# Mutating a nanobody against a LIM domain protein

The target was a LIM zinc-binding domain-containing protein from *Rotaria sordida*.

Target sequence: MTKLNKDTKCKECSQPFLTGSFYEHDHQPLCELHYHQRRGSLCSSCQKPIGGRCITAMGRKYHVEHFICSYCTRQLQNGTFKEYQNKPYCHPCFIKLFA

Starting nanobody, numbered sequentially rather than by an antibody scheme: DVQLVESGGGLVQAGGSLRLSCAASGFTIGDYDVYWGRQAPGKGREWVSGIAADGNGRAYASSVKGRFTISRDNAKNTLYLQMNNLKPEDTALYYCVKANYPDGPFGLDNDEFYYWGQGTQVTVSS

Predicted structure:
Amino acid sequence: MTKLNKDTKCKECSQPFLTGSFYEHDHQPLCELHYHQRRGSLCSSCQKPIGGRCITAMGRKYHVEHFICSYCTRQLQNGTFKEYQNKPYCHPCFIKLFA
Amino acid sequence: DVQLVESGGGLVQAGGSLRLSCAASGFTIGDYDVYWGRQAPGKGREWVSGIAADGNGRAYASSVKGRFTISRDNAKNTLYLQMNNLKPEDTALYYCVKANYPDGPFGLDNDEFYYWGQGTQVTVSS
Repeated sequence: MTKLNKDTKCKECSQPFLTGSFYEHDHQPLCELHYHQRRGSLCSSCQKPIGGRCITAMGRKYHVEHFICSYCTRQLQNGTFKEYQNKPYCHPCFIKLFA
Repeated sequence: DVQLVESGGGLVQAGGSLRLSCAASGFTIGDYDVYWGRQAPGKGREWVSGIAADGNGRAYASSVKGRFTISRDNAKNTLYLQMNNLKPEDTALYYCVKANYPDGPFGLDNDEFYYWGQGTQVTVSS
């Protein structure tokens, strides 16, 4: 198990755990950011941890409010978007740009 | 019916130890992320620790680093918090907390809906 003392630091970035929270994952100490990075629970739009419900699309995760059309920036739903070159679009913008 | 019943609180001198228990019923504890939270007098609730459903992730507030250990016993459907080297600032009502969904994100930064128990009081005297 991880030895936790004042010198314990994040395995990925070596930052100490002075404030907030820290994690143990696969027997390694990780800060909040790097824990979520390893688990795959960072938002692909803002690169911040997702603490609630998320959209999973194109093999990535997003905050619900950050899953937006790449052209018009309207918020998208998981089941109603179109993809072009690994970017999400609403249906009207997809038709306008790529049809 | 989901129920979370905390026990093991009490009055303890600084430097002492307590082990909190949370008996769960109405769900299988190993299927959900489960947490300990606390609320000190006159302050808001704060997260203390969590253990992920798959057992491969544990989380702690930095304020309890090296002093508190979360664990669970799936056969007894029970969550534990071992608290060592207790300090007066650990004085609080301690809550057992269940995530609403079995596949939600795990973490002390989580803003999902939760079930909270009734709490057990921990008082640490100097």

All structures and binding effects described here were computed, and none was measured.

## Trial 1

The starting nanobody, as the current lead, received Asn56→Gly in CDR2 and Tyr101→Asn and Phe106→Val in CDR3. It had no reliably modelled position on the target, so the old residues had no known partners. The result was a predicted loss. The variant was no easier to place, leaving no contacts to explain the effect of removing both aromatic rings and a polar side chain.

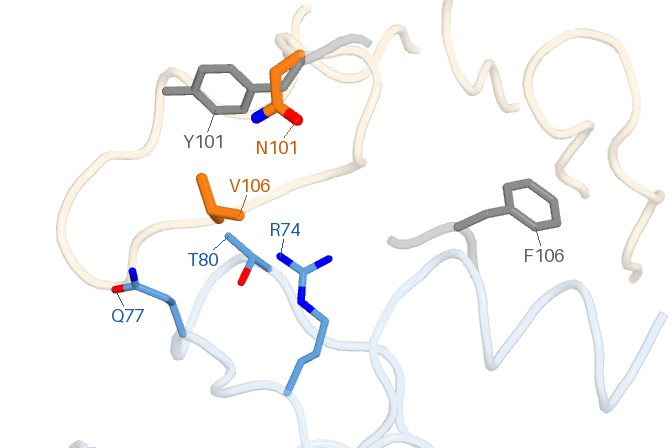
Phe106→Val and Tyr101→Asn near target Arg74, Gln77 and Thr80, with the old binder overlaid on the new pose, old side chains gray, new ones orange and target residues blue. Dashes in these pictures mark polar contacts in a single prediction; a bond that most other predictions lack is treated as absent in the text.

## Trial 2

Ala59→Asp in CDR2 was combined with Tyr101→Thr and Gly107→Glu in CDR3, all at positions without established contacts. A predicted loss followed. The mutations added negative charge and replaced a flexible glycine, but the placement stayed too uncertain to say which mattered.

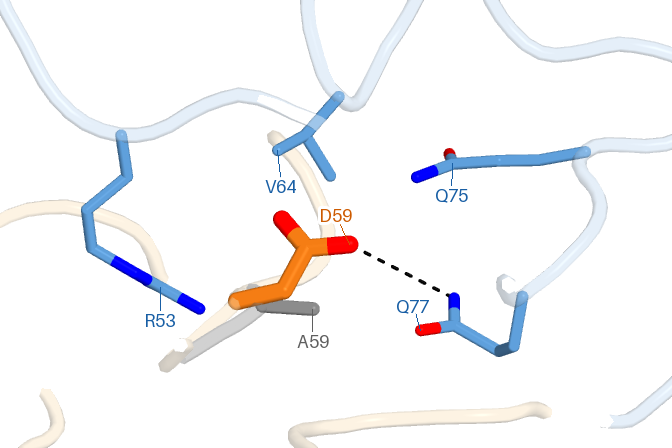
Ala59→Asp near target Arg53, Val64, Gln75 and Gln77, with the old binder overlaid on the new pose.

## Trial 3

Pro105→Ser, Phe106→Glu and Glu112→Tyr all fell in CDR3, whose partners were unknown. Together they gave a predicted loss, again without a dependable model of the complex. Turning a hydrophobic proline–phenylalanine pair polar may have removed useful packing surface, though no contacts confirmed this.

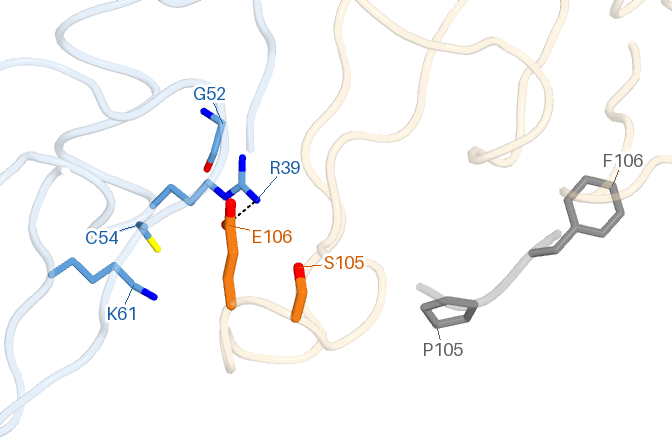
Phe106→Glu and Pro105→Ser near target Arg39, Gly52, Cys54 and Lys61, with the old binder overlaid on the new pose.

## Trial 4

Asn56→Ser shortened a polar CDR2 side chain, and Leu108→Glu put a charge in CDR3. Neither original residue had an assignable contact. This pair produced a predicted loss. Its binding geometry was unresolved, and the two effects could not be separated.

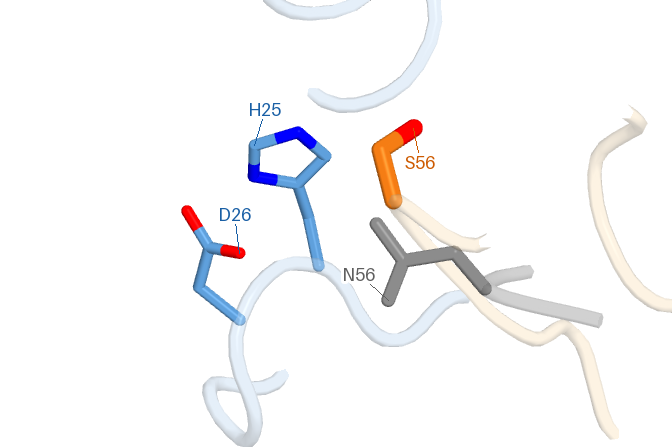
Asn56→Ser near target His25 and Asp26.

## Trial 5

Asn56→Ser was next joined by Gly57→Pro in CDR2 and Leu108→Phe in CDR3, with the old residues' partners still undefined. The variant registered a predicted loss and could not be placed reliably. Proline restricts the backbone far more than glycine does, which may have strained CDR2.

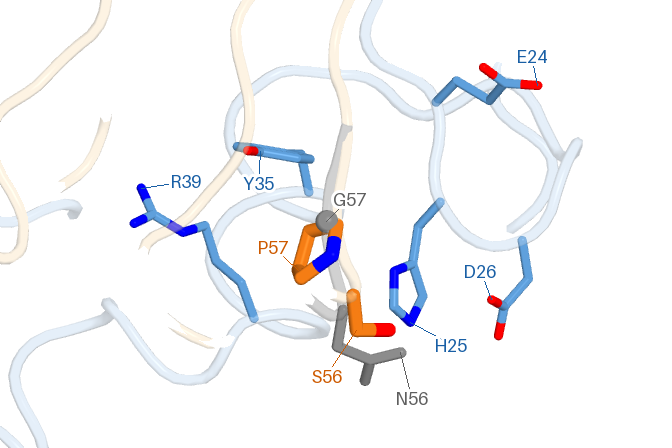
Asn56→Ser and Gly57→Pro near target Glu24, His25, Asp26, Tyr35 and Arg39, with the old binder overlaid on the new pose.

## Trial 6

Arg58→Lys kept a positive charge in CDR2, while Tyr101→Asp exchanged a CDR3 ring for an acid. What the old side chains touched was unknown. Predicted binding was essentially unchanged, and the starting design remained the current lead. No convincing interface emerged.

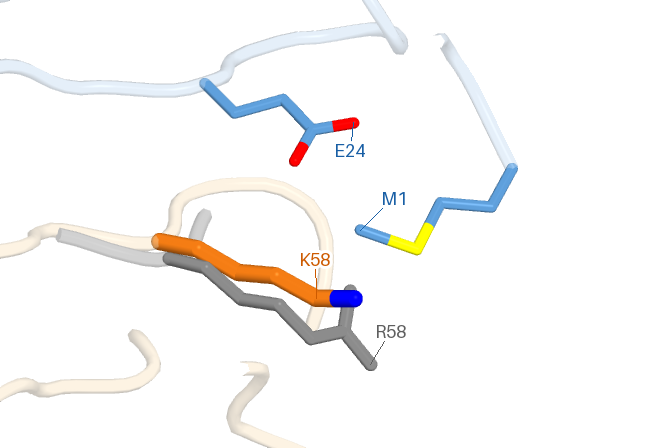
Arg58→Lys near target Met1 and Glu24.

## Trial 7

Asn56→Thr in CDR2 and Phe106→Gln in CDR3 replaced residues with no defined contacts. The outcome was a predicted loss. The variant's position was also uncertain, although this was another unfavorable combination with a polar residue at binder position 106.

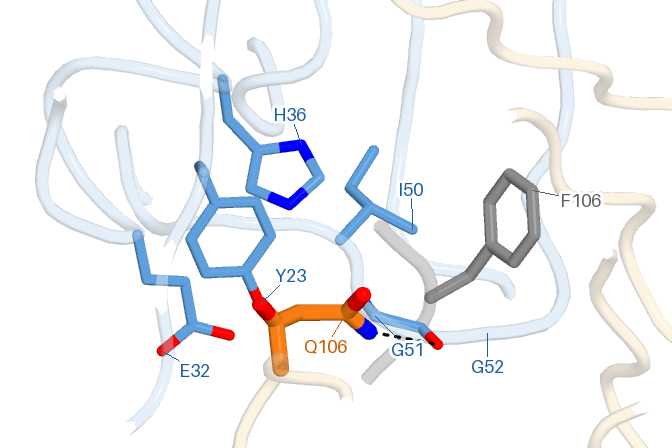
Phe106→Gln near target Tyr23, Glu32, His36 and Ile50, with the old binder overlaid on the new pose.

## Trial 8

Asn56→Phe added a ring to CDR2, while Tyr101→Gly removed one from CDR3 and Phe106→Trp enlarged another. None of the old residues had a known partner. There was neither a clear predicted gain nor a loss, so the mutations were dropped. Redistributing aromatic bulk had not produced a well-defined complex.

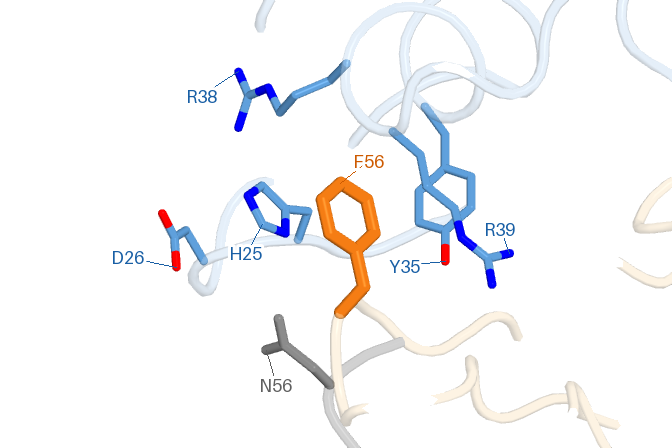
Asn56→Phe near target His25, Asp26, Tyr35, Arg38 and Arg39.

## Trial 9

Asn56→Ser in CDR2 was combined with Gly104→Glu and Phe106→Leu in CDR3, still on the starting design with its unresolved contacts. This brought a large predicted gain, and the variant became the current lead.

An interface could now be described. Binder Ser56 hydrogen-bonded to target Tyr35 and, through its backbone, to target His25. Binder Glu104 lay against the target loop residues Gly52 and Arg53. Binder Leu106 packed against target Tyr23 and Tyr35, while its backbone hydrogen-bonded to target His36.

Leucine probably suited these aromatic neighbors because it offered a hydrophobic surface more adaptable than a rigid ring. Serine at 56 had already appeared in two unfavorable combinations, so it did not guarantee a gain, and no single mutation could be credited.

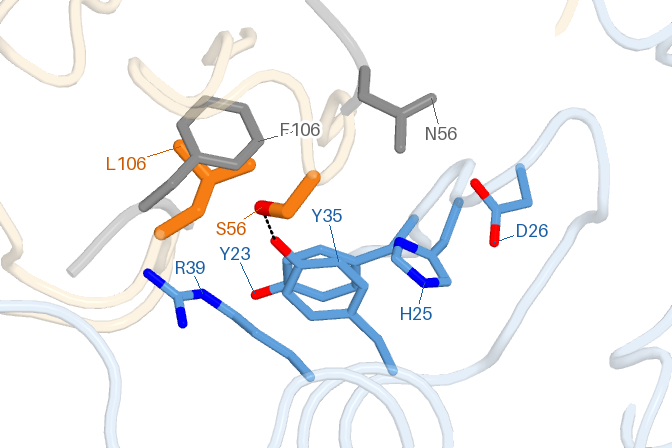
Phe106→Leu and Asn56→Ser near target Tyr23, His25, Asp26, Tyr35 and Arg39.

## Trial 10

The current lead received Ser56→Asp, Pro105→Gly and Glu112→Lys. Ser56 had bonded to target His25 and Tyr35. Pro105 had rested against target Ser41, Ile50 and Cys54, with a backbone hydrogen bond to target Gly52, and Glu112 had lain against target Arg53. A large predicted loss resulted.

Binder Asp56 lost the serine's bonds and sat near the like charge of target Asp26. Binder Gly105 kept the backbone bond but none of the packing, and Lys112 made no lasting contact. Framework Ser62 and Lys65 also lost contacts with the target loop around Phe17. Charge repulsion and the missing proline ring could both have contributed.

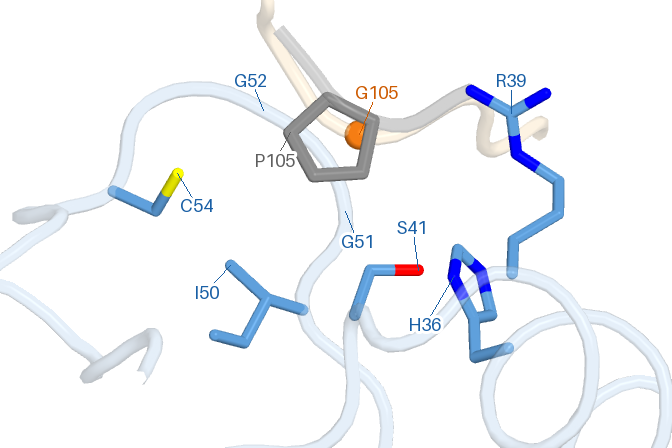
Pro105→Gly near target Ser41, Ile50, Gly52 and Cys54.

## Trial 11

Ala52→Glu, Ala53→Ser and Arg58→Met altered CDR2. Ala52 had only grazed target Tyr35, and Ala53 had no persistent partner. Arg58 had formed both a backbone hydrogen bond and a salt bridge with target Glu24. The combination earned a predicted gain and became the current lead.

Binder Glu52 hydrogen-bonded to Tyr35 and formed a salt bridge with Arg39, both in a target helix, while binder Asp54 lost its own bridge to that arginine. Binder Met58 kept the backbone bond to target Glu24 and packed against it, and Ser53 remained out of contact. Elsewhere, binder Asn110 gained packing on target Gly51, while binder Ser56 lost its backbone bond to target His25 and binder Lys65 left target Phe17. Glutamate's length and charge offered a plausible reason for the gain, although its effect was not isolated.

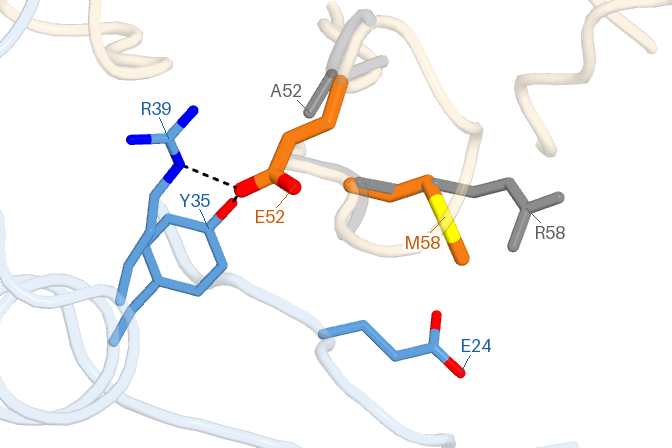
Arg58→Met and Ala52→Glu near target Glu24, Tyr35 and Arg39.

## Trial 12

Asp33→Asn and Val34→Met changed CDR1 residues that had no regular target contact. They were combined with Leu108→Glu, whose leucine had packed against target Ser21 and made a backbone hydrogen bond to target Tyr23. The predicted loss was large.

Binder Glu108 hydrogen-bonded to target Ser21 but lost the link to Tyr23 and approached the negative charge of target Glu32. Binder Asp109 no longer sat near that acid, but framework Ser62 lost its bonds to target Gly20. The new CDR1 residues made no steady contacts, so any effect of theirs was probably indirect.

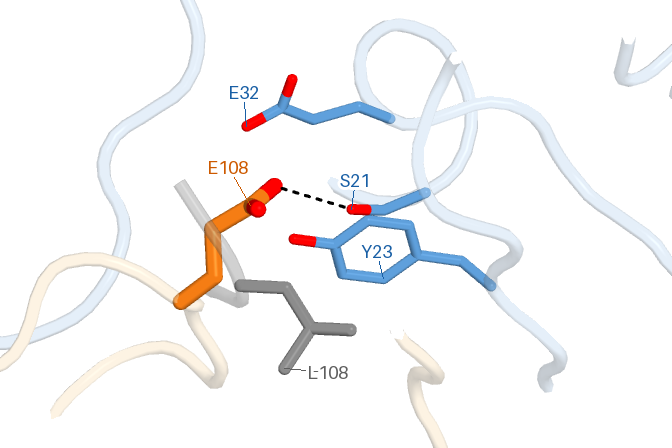
Leu108→Glu near target Ser21, Tyr23 and Glu32.

## Trial 13

Leu108→Glu, again replacing the leucine beside target Ser21 and Tyr23, was paired with Asp31→Ser at a CDR1 position clear of the target. This gave a predicted loss.

Binder Glu108 now hydrogen-bonded to both target residues and packed against Tyr23, though it remained near target Glu32. Binder Trp47 and Glu52 gained packing on target Ser21 and Tyr35, respectively, and Ser31 stayed out of contact. Binder Ser62 again lost its bonds to target Gly20, so the added contacts may have come at the expense of the framework's fit.

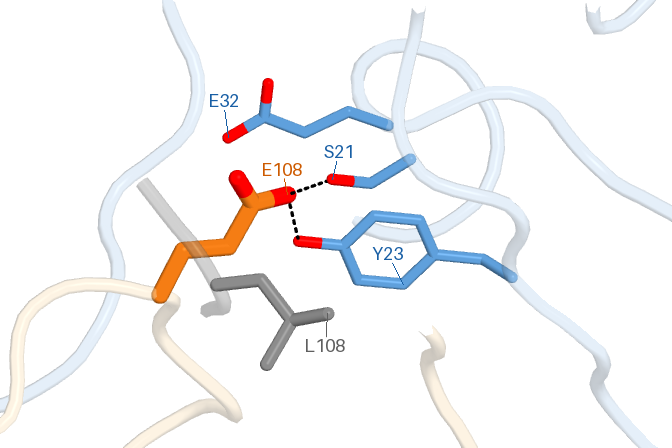
Leu108→Glu with target Ser21, Tyr23 and Glu32.

## Trial 14

Ile29→Phe enlarged a noncontacting CDR1 residue, and Leu108→Glu replaced the same partner of target Ser21 and Tyr23. Once more the result was a predicted loss.

Binder Glu108 and Trp47 made the same contacts as in trial 13, while Phe29 found no partner. Binder Ser62 lost contacts with target Thr19 and Gly20. Glutamate, the CDR1 change or both could have been responsible.

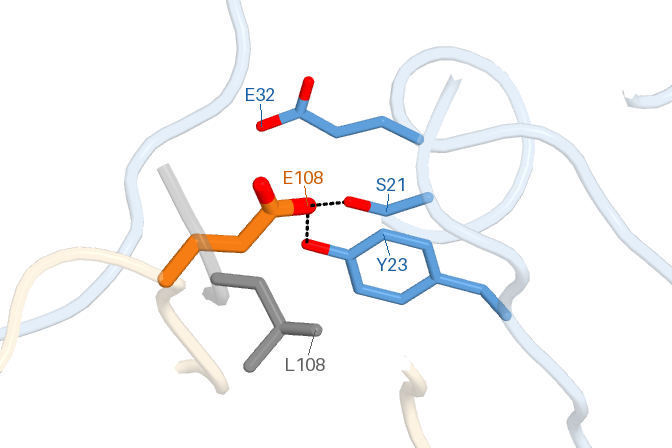
Leu108→Glu beside target Ser21, Tyr23 and Glu32.

## Trial 15

Met58→Ile changed the CDR2 residue that packed and backbone-bonded to target Glu24. Glu112→Asp shortened the CDR3 side chain lying against target Gly52 and Arg53. These conservative mutations caused a large predicted loss.

The variant could no longer be placed reliably. Isoleucine branches close to the backbone and may have crowded the pairing with the target strand, while aspartate may have lacked the necessary reach. Neither explanation could be checked against contacts.

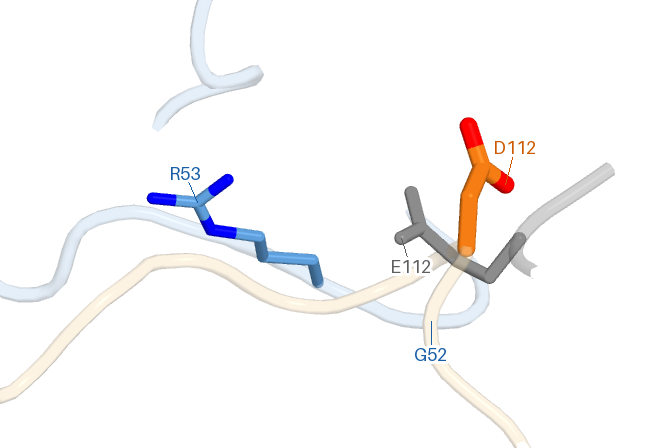
Glu112→Asp near target Gly52 and Arg53, with the variant overlaid on the earlier design's pose.

## Trial 16

Leu108→Ile and Asp109→Phe altered adjacent CDR3 positions. Leu108 had contacted target Ser21 and Tyr23, and Asp109 had hydrogen-bonded to target Ser21 while lying near target Glu32. The pair incurred a large predicted loss.

No trustworthy arrangement of the complex remained. Phenylalanine removed a potentially repulsive charge, but its ring could not replace aspartate's hydrogen bond. Its bulk, or isoleucine's different branching, may also have distorted the loop.

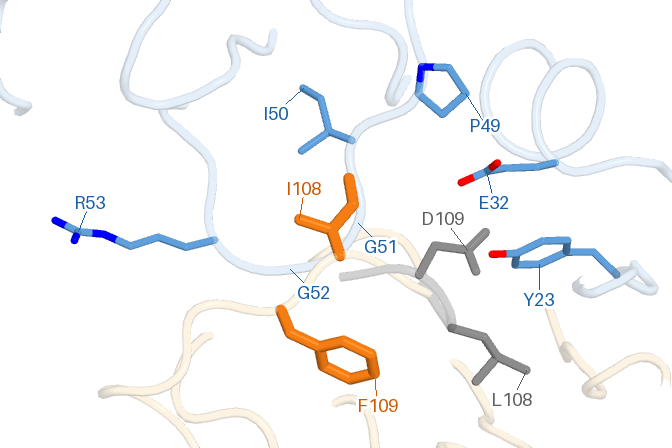
Leu108→Ile and Asp109→Phe near target Tyr23, Glu32, Ile50 and Arg53, with the variant overlaid on the earlier design's pose.

## Trial 17

Met58→Arg restored the original residue opposite target Glu24. In CDR3, Asn110→Ile replaced a residue packed against target Gly51 and Gly52, and Phe113→Tyr changed one without a steady partner. Predicted binding stayed about level, and the current lead was retained.

Binder Arg58 kept methionine's contacts and regained the salt bridge, Ile110 packed as asparagine had, and Tyr113 stayed clear. Binder Lys65 and Glu112 gained contacts with target Phe17 and Arg53, respectively, while binder Ser62 lost some with target Thr19 and Gly20. These changes may have offset each other.

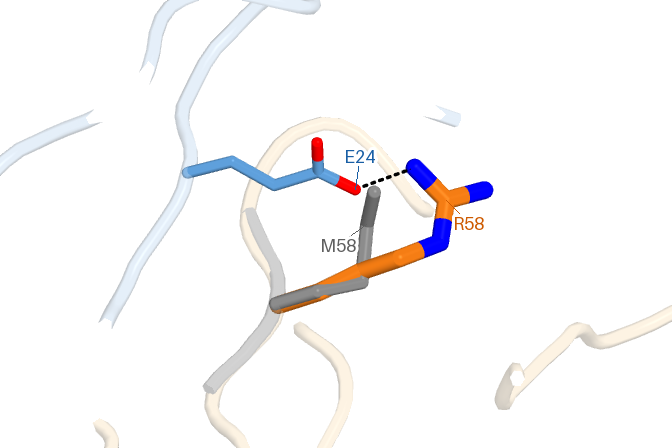
Met58→Arg near target Glu24.

## Trial 18

Leu108→Glu was combined with Asn110→Leu. The old residues had touched separate target regions, Leu108 at Ser21 and Tyr23 and Asn110 at Gly51 and Gly52. The variant showed a predicted gain and took over as the current lead.

Binder Glu108 hydrogen-bonded to target Ser21 and Tyr23 and packed against the tyrosine, still near target Glu32. Leu110 made no lasting contact. Binder Trp47 gained packing on target Ser21, and binder Ser56 and Lys65 gained hydrogen bonds to target His25 and Gly20, respectively. Binder Ser62 lost some contacts with target Thr19 and Gly20, and binder Tyr101 left target Arg53.

Glu108 had made the same contacts in trials 13 and 14, so those contacts alone did not explain the gain. Leu110 may have helped by reshaping CDR3, or the earlier CDR1 mutations may have masked a benefit of glutamate.

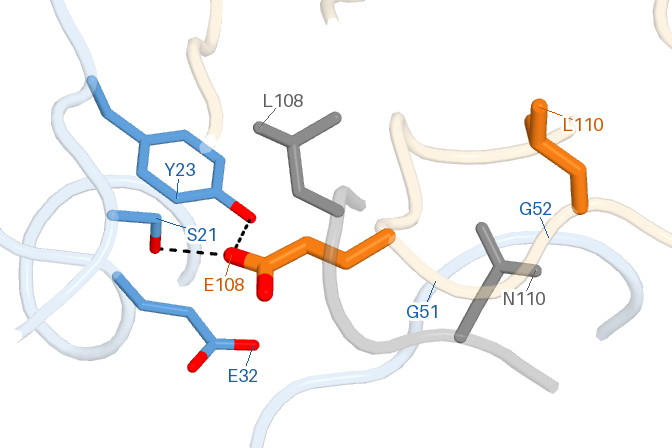
Leu108→Glu and Asn110→Leu near target Ser21, Tyr23, Glu32, Gly51 and Gly52.

## Trial 19

Ser56→Lys, Pro105→Phe and Tyr114→Ala were applied together. Ser56 had bonded to target His25 and the backbone of target Asp26. Pro105 had nestled among target Ser41, Ile50, Cys54 and Lys61, and Tyr114 had only brushed target Gly52 and Arg53. The outcome was a predicted loss.

Binder Lys56 kept the backbone bond but lost target His25 and formed no salt bridge with Asp26. Binder Phe105 retained proline's backbone bond to target Gly52 and its packing, except against target Ile50. Ala114 made no steady contact. The larger side chains probably fitted less well than serine and proline.

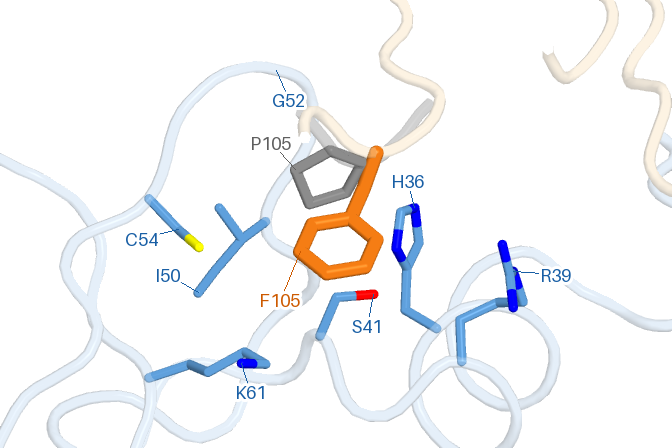
Pro105→Phe near target Ser41, Ile50, Gly52, Cys54 and Lys61.

## What the predictions favor

The best design came from trial 18 and carried the mutations of trials 9, 11 and 18. It represented a large predicted gain over the start, with an interface modelled at moderate confidence.

Final sequence: DVQLVESGGGLVQAGGSLRLSCAASGFTIGDYDVYWGRQAPGKGREWVSGIESDGSGMAYASSVKGRFTISRDNAKNTLYLQMNNLKPEDTALYYCVKANYPDEPLGEDLDEFYYWGQGTQVTVSS

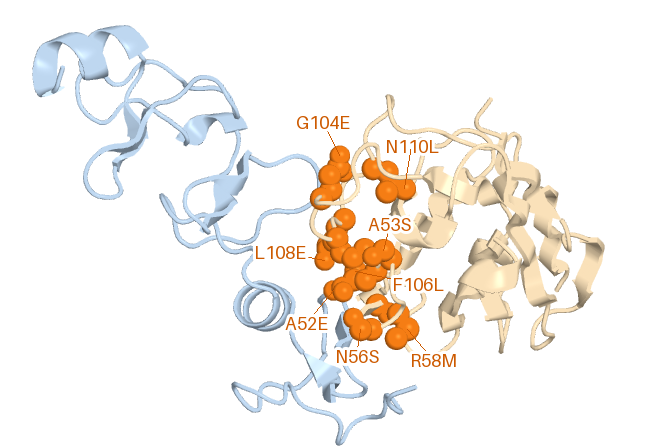
The final complex, with the target pale blue, the binder pale orange and side chains that differ from the start shown as orange spheres.

The predictions favored backbone pairing along the target's strand and adjoining loop, with binder Tyr60, Met58 and Ser56 opposite target Phe22, Glu24 and Asp26. Binder position 56 suited a small hydroxyl that could bond to target His25, position 58 a long unbranched methionine or arginine, and position 52 a glutamate reaching target Tyr35 and Arg39. Framework Trp47, Ser62 and Lys65 supported the interface along the target loop from Phe17 to Ser21.

In CDR3, the favored residues were Glu104 against target Gly52 and Arg53, compact Pro105 against target Ile50 and Cys54, and hydrophobic Leu106 against target Tyr35. Binder Glu108 could bond to target Ser21 and Tyr23, but featured in a gain only alongside Leu110.

The predictions disfavored combinations that put a charge at binder position 56, isoleucine at 58, glycine or phenylalanine at 105, a polar residue at 106 or a bulky ring at 109, or that replaced Glu112. Because every trial changed several residues, these preferences were inferred from combinations rather than established for single mutations.